# A minibinder against ApaG, one mutant at a time

## The starting design and how it sat

We began with a helical minibinder of 64 residues and its target, the protein ApaG from Maricaulis maris. Every structure and every effect described here was computed, not measured.

The target sequence: MYEHESCGVRISVSPDYLEDESTPEEGRFVWAYTIEIENTGKQPVQLIARKWMITDANGRTEHVQGMGVIGEQPVIEPGGRFRYTSGAPLPTPSGFMSGSYEMRRGDGESFAATIPDFSLDRPSDRLWLH

The starting binder: SKQERLIRILVKLYKIGGNDDVIYDAIDMFKEMGWFDGFSDEEFEEVLKEAKEIFEELKKEKEQ

Modelled complex:
């Protein structure tokens, strides 16, 4: 699990390799990632947009951005949490993701909440490297 | 098949997260990473339709 807190927002990321959904012989590797966003500040915050960078083991980077997450622009009250799961594919057995959410506070201030960088790797490869 | 694989992935993500709107977020990622290259608009829509139908069945099972 990866975690970072900044600007009154704590973001946790838990990536999971989906072995049964991957076909390594075809160069198809899939992860789920579960994100929890906690408002540790004193005002409501709204998630407005997301930006992702996905980098594979060959150093190729793709960018994904869009409004909201999972079709929503959730408002998270002070002390509240919002959790969701999505997926990311790679053409290589490893890589990493980085990104941010554009957030807006109840007073109208906009800021970027940094998503902690996280690795996409296979549990078997980690054991093998030991 | 490629279509069947994509459907299994979307269903798996739904089962993990419990939110049927996962389809919108995951589709953006998979599209940008090239997983829909070579799909016609009709083939793409069929994947979405089938995934949504399966999500509805899974919701009914949970509510019973």
């Amino acid at each position: 699990m990866y975690e970072h807190e900044s600007c009154g927002v704590r973001i946790s990321v838990s990536p999971d390799y989906l072995e049964d959904e991957s076909t390594p012989e075809e160069g198809r590797f899939v992860w789920a990632y579960t994100i929890e966003i906690e408002n540790t500040g004193k005002q409501p915050v709204q998630l407005i947009a997301r930006k992702w960078m996905i980098t594979d083991a060959n150093g190729r980077t793709e960018h994904v951005q869009g409004m909201g997450v999972i079709g929503e622009q959730p408002v998270i009250e002070p002390g509240g949490r919002f959790r969701y799961t999505s997926g990311a594919p790679l053409p290589t057995p490893s890589g990493f993701m980085s990104g941010s959410y554009e957030m807006r506070r109840g007073d109208g201030e906009s800021f970027a909440a940094t998503i902690p960088d996280f690795s996409l790797d296979r549990p078997s490869d980690r054991l093998w490297l030991h | 098949s490629k279509q069947e694989r994509l459907i299994r992935i979307l269903v798996k993500l739904y089962k993990i997260g419990g939110n049927d709107d996962v389809i919108y977020d995951a589709i953006d990622m998979f599209k940008e990473m090239g997983w829909f290259d070579g799909f016609s608009d009709e083939e793409f829509e069929e994947v979405l339709k089938e995934a949504k139908e399966i999500f509805e069945e899974l919701k009914k099972e949970k509510e019973q």

Two binder helices made most of the contacts. On the first, I9 lay against target E21 and V30, and L13 against target A32, S86 and G87. On the second, D25 and D28 formed salt bridges with target R50, while M29 and M33 covered a largely hydrophobic patch around target W52 and I54. Binder F30 and, in the next loop, W35 met target P89. In three places like charges sat close together: binder K2 by target R28, binder D21 by target E72, and binder E32 by target E62.

Each mutant was built on the best design so far and compared with it. We'll call that design the reference.

## The charged rim

The first mutant was D21K, on the second helix. Its predicted affinity, set against the starting design, came out ahead. The aspartate had been near the negative charge of target E72, whereas the lysine rested on target I70. Relief of that repulsion probably helped, and this mutant became the reference.

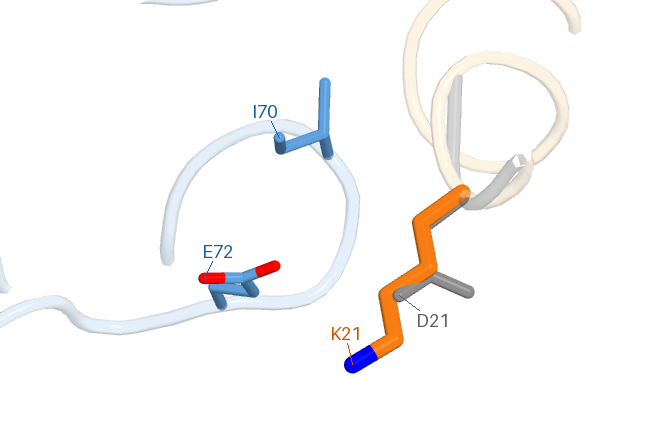
D21K beside target I70 and E72, with the old side chain in gray, the new one in orange and the target's residues in blue. Throughout, dashed lines are the polar contacts of just the one model drawn; the description keeps to bonds found in a majority of the models.

Next came K21N with E32K, a pair predicted to be affinity-neutral. The asparagine stayed on target I70 and hydrogen-bonded to target E72. Binder K32 reached the backbone of target Q65, but traded a like charge near target E62 for one near target R50. Gains and losses may have cancelled, and the reference stood.

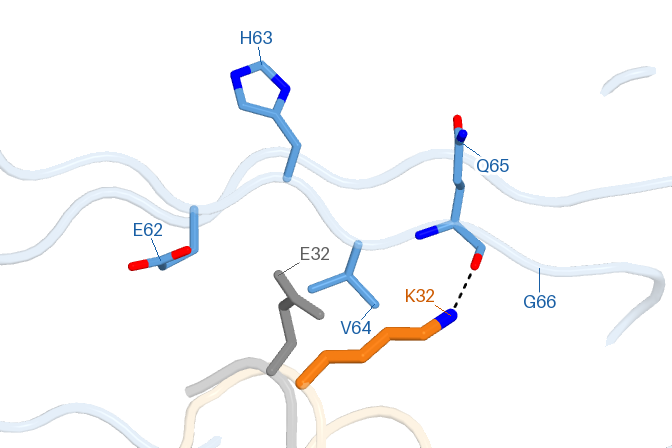
E32K, with the target strand from E62 to G66.

Then we had R5K, K12R, N19D and K21N together, and modelled binding was on par with the reference. Binder position 5 lost its salt bridge to target E26, while position 12 gained one to target E21. Binder N21 again hydrogen-bonded to target E72, but the new D19 put a negative charge beside that same glutamate. None of these changes was kept.

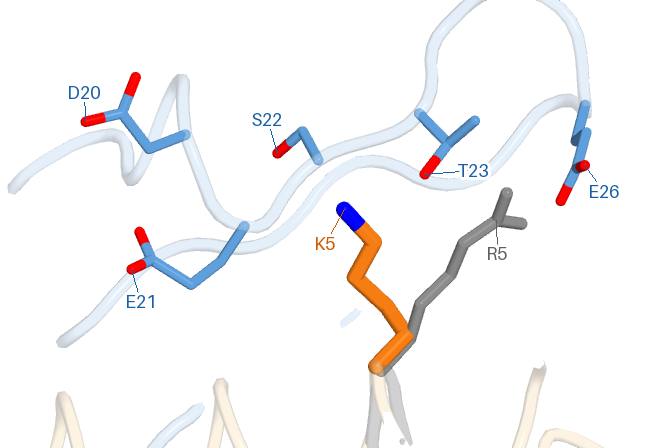
R5K, with target D20 through T23 and E26.

## The central sheet and its borders

F30M, on the second helix, made predicted binding no different. The phenylalanine had lain against target G87 and P89, and the methionine only grazed that proline, while binder M33 picked up target P91. The ring was apparently dispensable here, but replacing it brought no advantage, so F30 stayed.

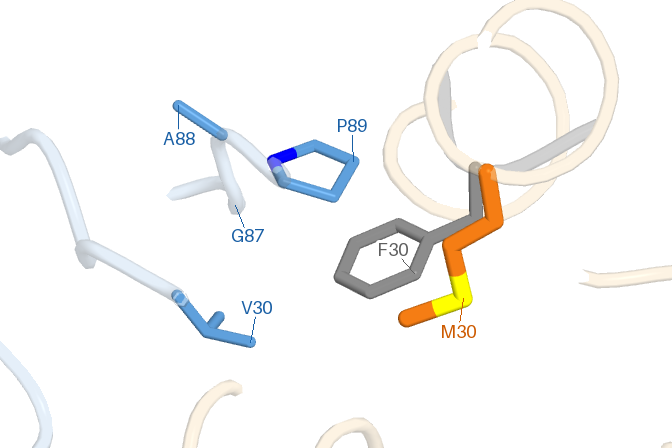
F30M among target V30, G87, A88 and P89.

The mutant combining K2E, G17H, V22A and E32Y was predicted to lose a great deal of affinity. Much of its chemistry looked attractive: binder E2 made a salt bridge with target R28, and binder H17 and Y32 hydrogen-bonded to the target backbone at T85 and Q65. But the alanine lost the valine's packing against target S86, and binder D25 lost its hold on that serine too. The disturbance there may have outweighed the gains, though no single change could be blamed. The mutant was set aside.

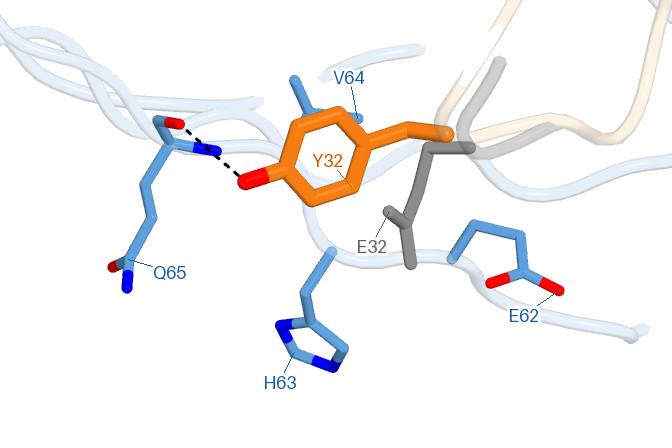
E32Y, with target E62, H63, V64 and Q65.

L13A, on the first helix, rendered the binder far less potent in the prediction. The leucine had covered target A32, S86 and G87. With alanine, the binder could not be placed reliably, so there were no new contacts to read. Small target residues leave room for a bulky partner, and a methyl group presumably could not fill it. The leucine stayed.

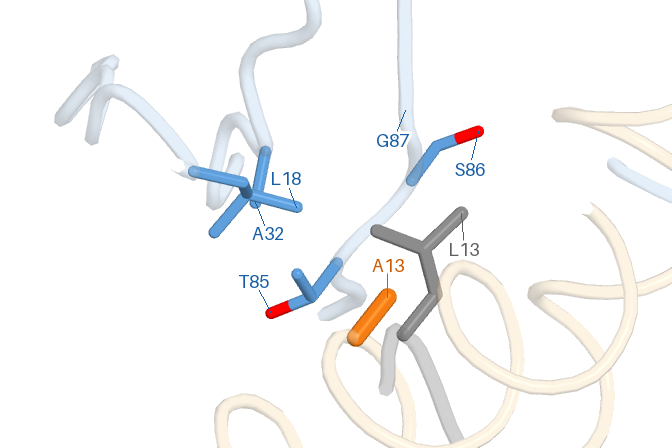
L13A, with target L18, A32, T85, S86 and G87.

Next, R5K was paired with I27V, and the computed affinity came out ahead of the reference. The arginine had touched target T23 and formed a salt bridge with target E26; the lysine hydrogen-bonded to that threonine instead. Binder position 27, on the second helix, had no consistent target contact before or after. These contacts did not explain the gain or say which change earned it. Both entered the new reference.

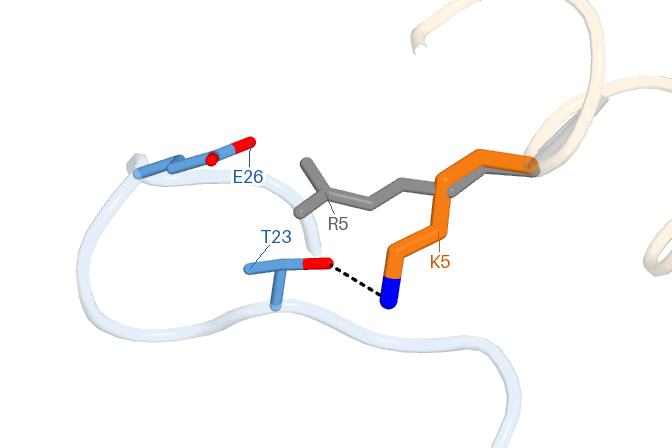
R5K beside target T23 and E26.

E32Y, now on its own, was affinity-neutral in the modelled complex. The tyrosine removed the like charge near target E62, kept contact with target V64, and added target H63 and a hydrogen bond to the Q65 backbone. Elsewhere, binder D25 and M29 each lost some packing. A richer set of local contacts did not add up to a better design, and E32 remained.

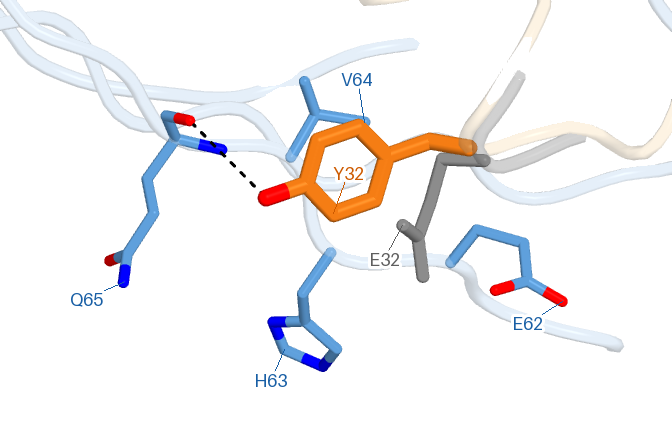
E32Y along the target strand from E62 to Q65.

## Around target E21 and R50

We turned to K12R with D28E, one change on each contacting helix. Predicted binding was weaker than that of the reference. The arginine kept the lysine's contacts with target L18 and E21 and added a salt bridge to the latter, while the glutamate preserved the bridge to target R50. However, binder D25 no longer packed against target R50, nor binder M29 against target P89. The longer acid may have unsettled its neighbours, but the cause was not isolated. The reference was unchanged.

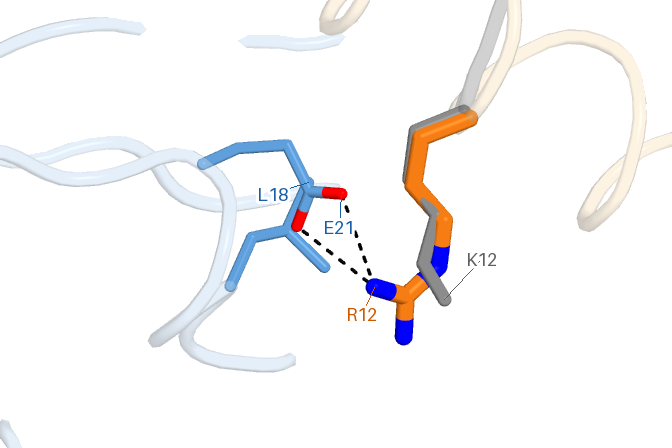
K12R, with target L18 and E21.

K2Q with M29Y made modelled binding weaker. The glutamine removed a positive charge near target R28 and hardly met that residue. The tyrosine kept the methionine's hydrophobic partners and added hydrogen bonds to target Y33, R50 and W52. Perhaps a rigid ring with a polar tip suited this patch less than a flexible methionine, although the contacts showed no obvious penalty. Neither change was kept.

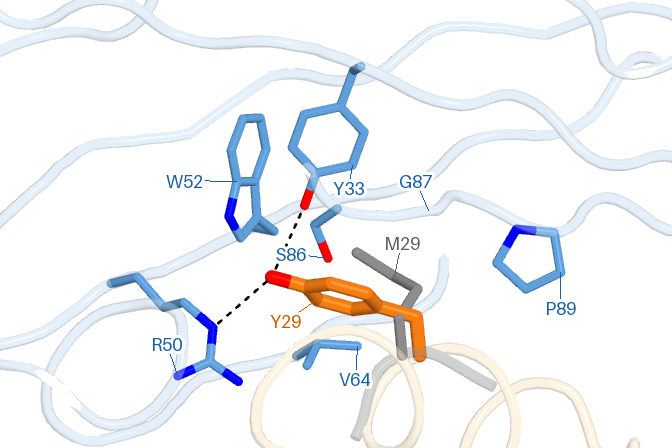
M29Y among target residues including Y33, R50, W52, V64 and P89.

The mutant carrying K12R, D28E, E32T and L48I was predicted to lose affinity. Binder R12 again bridged to target E21, binder T32 stayed on target V64, and position 48, on the binder's third helix, made no lasting target contact. This time binder E28 only brushed target R50, and binder D25 lost packing against target R50 and S86, along with its hydrogen bond to the serine. A loosening of that polar cluster was a plausible cause, and the mutant was dropped.

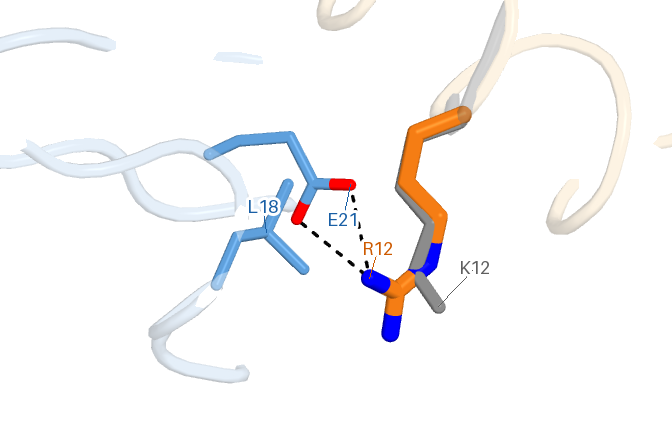
K12R next to target L18 and E21.

Then K2M, R8K, K12R and D28E came together, and they rendered the binder slightly more potent in the prediction. The methionine lay against target R28, where lysine had brought a like charge. Binder K8 kept the arginine's hydrogen bond to the backbone of target D20 and added contact with target E21. Binder R12 and E28 formed salt bridges with target E21 and R50, respectively.

Recall that K12R and D28E alone had fared worse against this same reference. The difference therefore lay with K2M, R8K or both, possibly through relief of the repulsion at target R28. All four changes went into the new reference.

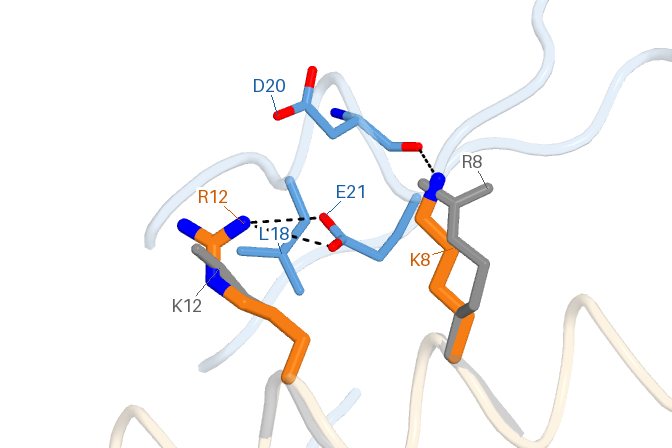
K12R and R8K, with target L18, D20 and E21.

## The flanks, by target I70 and R28

With V22L and E32T, both on the second helix, predicted affinity came out even with the reference. Leucine, like valine, only skimmed target I70, T85 and S86. Threonine held on to target V64 without the glutamate's charge. Elsewhere, binder K21 lost a salt bridge it had been making with target E72, and target S86 exchanged a hydrogen bond with binder D25 for one with the backbone of binder A26. The reference stood.

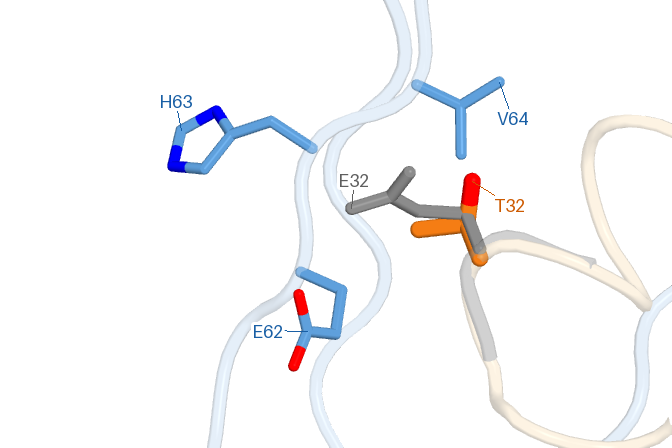
E32T, with target E62, H63 and V64.

The combination of K5N, V22Y, D25Y and W35I was computed to reduce affinity sharply. The asparagine exchanged a salt bridge with target E26 for hydrogen bonds to target R28 and the E21 backbone. Both tyrosines found target I70 and Y84, but replacing binder D25 removed its salt bridge to target R50 and its hydrogen bonds to target S86 and the I70 backbone. The isoleucine reached target L90 and P91 but lost the tryptophan's contact with target V30. Losing the aspartate, losing the large ring or crowding binder position 22 could each have contributed. Nothing was carried forward.

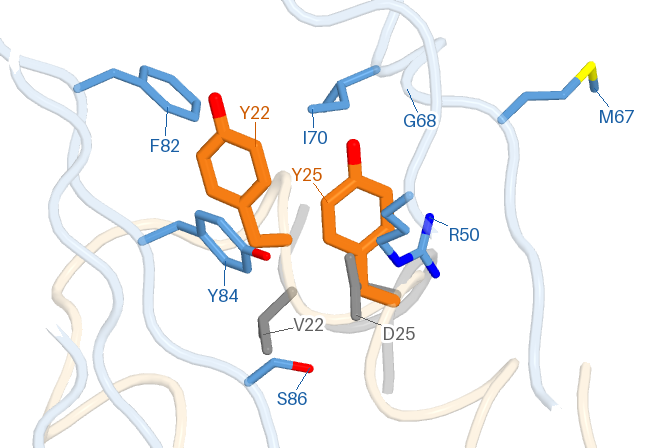
D25Y and V22Y among target residues including R50, I70, F82, Y84 and S86.

We then had K5Q alone, and its expected binding was on par with the reference. The salt bridge to target E26 gave way to hydrogen bonds with target R28 and the E21 backbone, and binder E28 lost its bridge to target R50. A positive charge at binder position 5 thus seemed optional when other polar contacts were available. The lysine was retained.

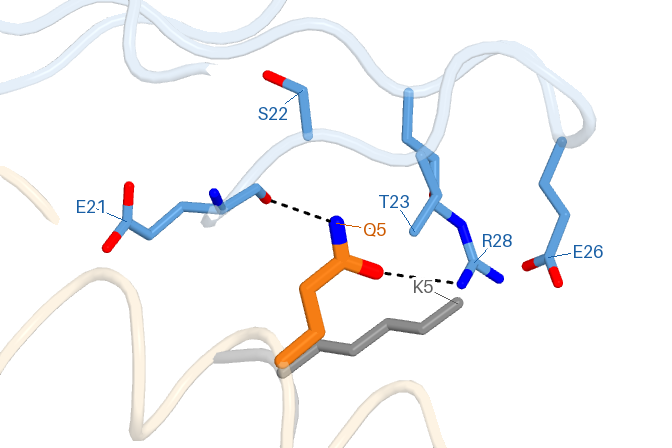
K5Q, with target E21, S22, T23, E26 and R28.

E32T by itself made no difference to predicted binding. Contact with target V64 persisted and the like charge near target E62 disappeared. Binder Y24 gained target I70 and G71, while binder E28 lost its salt bridge. As with tyrosine at position 32, removing the charge brought no net benefit, which suggested that this repulsion cost little. The reference kept E32.

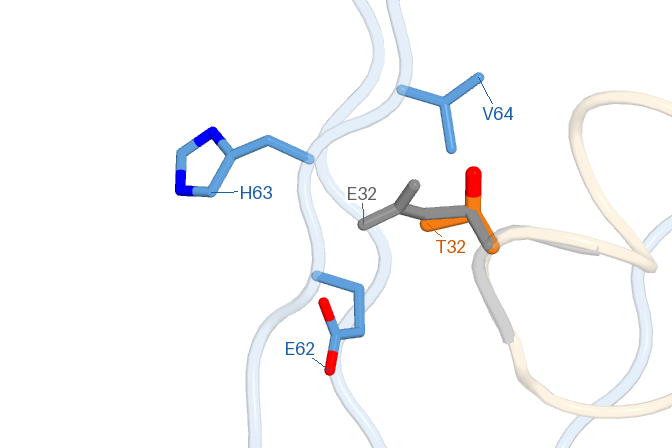
E32T beside target E62, H63 and V64.

M2Y, at the start of the first helix, was predicted to keep the affinity of the reference. The tyrosine rested against target R28, as the methionine had. Farther away, binder F30 lost some packing and binder M29 gained some. Either uncharged side chain seemed able to lie along the arginine, and methionine stayed.

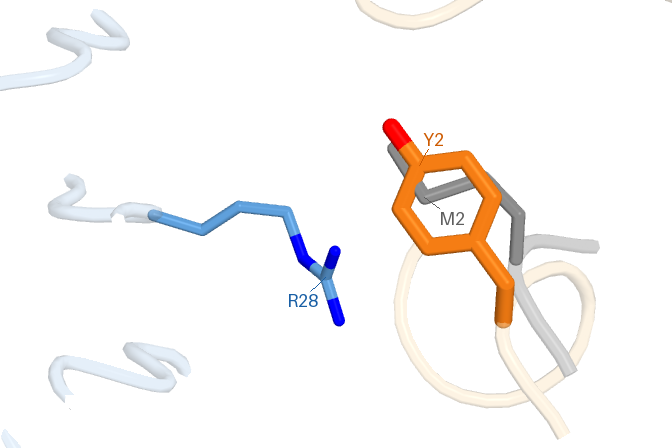
M2Y beside target R28.

V22H with W35I rendered the modelled binder far less potent than the reference. Where valine had made only glancing contact, histidine pressed against target I70, Y84 and T85 and hydrogen-bonded to the T85 backbone. Nearby, binder D25 lost its hydrogen bond to target I70 and its packing against target S86. The isoleucine kept target R28 and P89, but neither it nor binder F30 held target V30. Both mutants containing W35I lost those V30 contacts and fared far worse, yet both also put a ring at binder position 22, so the causes could not be separated. The reference stood.

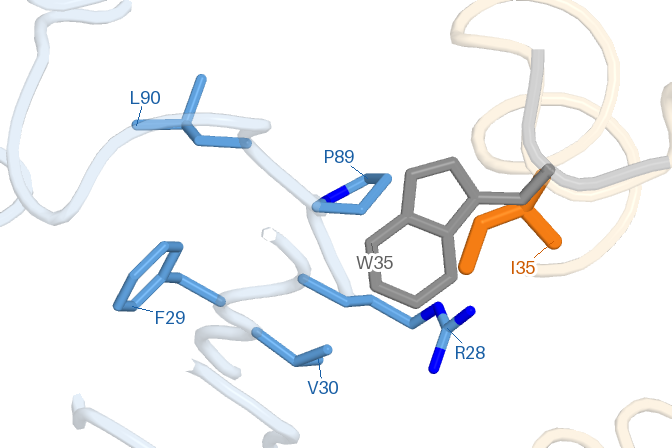
W35I, with target R28, F29, V30, P89 and L90.

## The whole interface

The best design overall was the reference formed when K2M, R8K, K12R and D28E joined the earlier D21K, R5K and I27V. Its predicted binding was far better than that of the starting design, and its interface was modelled with confidence.

Its sequence: SMQEKLIKILVRLYKIGGNDKVIYDAVEMFKEMGWFDGFSDEEFEEVLKEAKEIFEELKKEKEQ

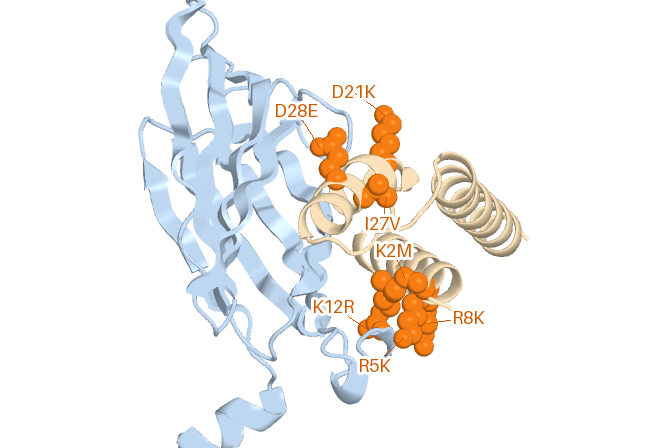
The final complex, with the target in pale blue, the binder in pale orange and the side chains that differ from the start as orange spheres.

So what did this target want from a binder? The predictions favored a hydrophobic centre, most clearly a side chain with the bulk of leucine at binder position 13, over target A32, S86 and G87. Around it, the best design kept I9, M29, F30, M33 and W35, although methionine served equally at position 30. They also favored an aspartate at binder position 25, linking target R50, I70 and S86. The case for binder D25, M29 and W35 rested on mutants with several changes, so it was less direct.

At the rim, the predictions favored lysine over aspartate at binder position 21, near target E72, and more tentatively an uncharged methionine or tyrosine at position 2, against target R28. Binder position 5 accepted lysine or glutamine, and position 32 accepted glutamate, threonine or tyrosine.

They argued against shrinking binder L13 and, less certainly, against rings at positions 22, 25 and 29 or a smaller residue in place of W35. Extra salt bridges and hydrogen bonds were no guarantee of better predicted binding: the favored designs adjusted the rim while leaving the hydrophobic centre and the contacts of binder D25 in place.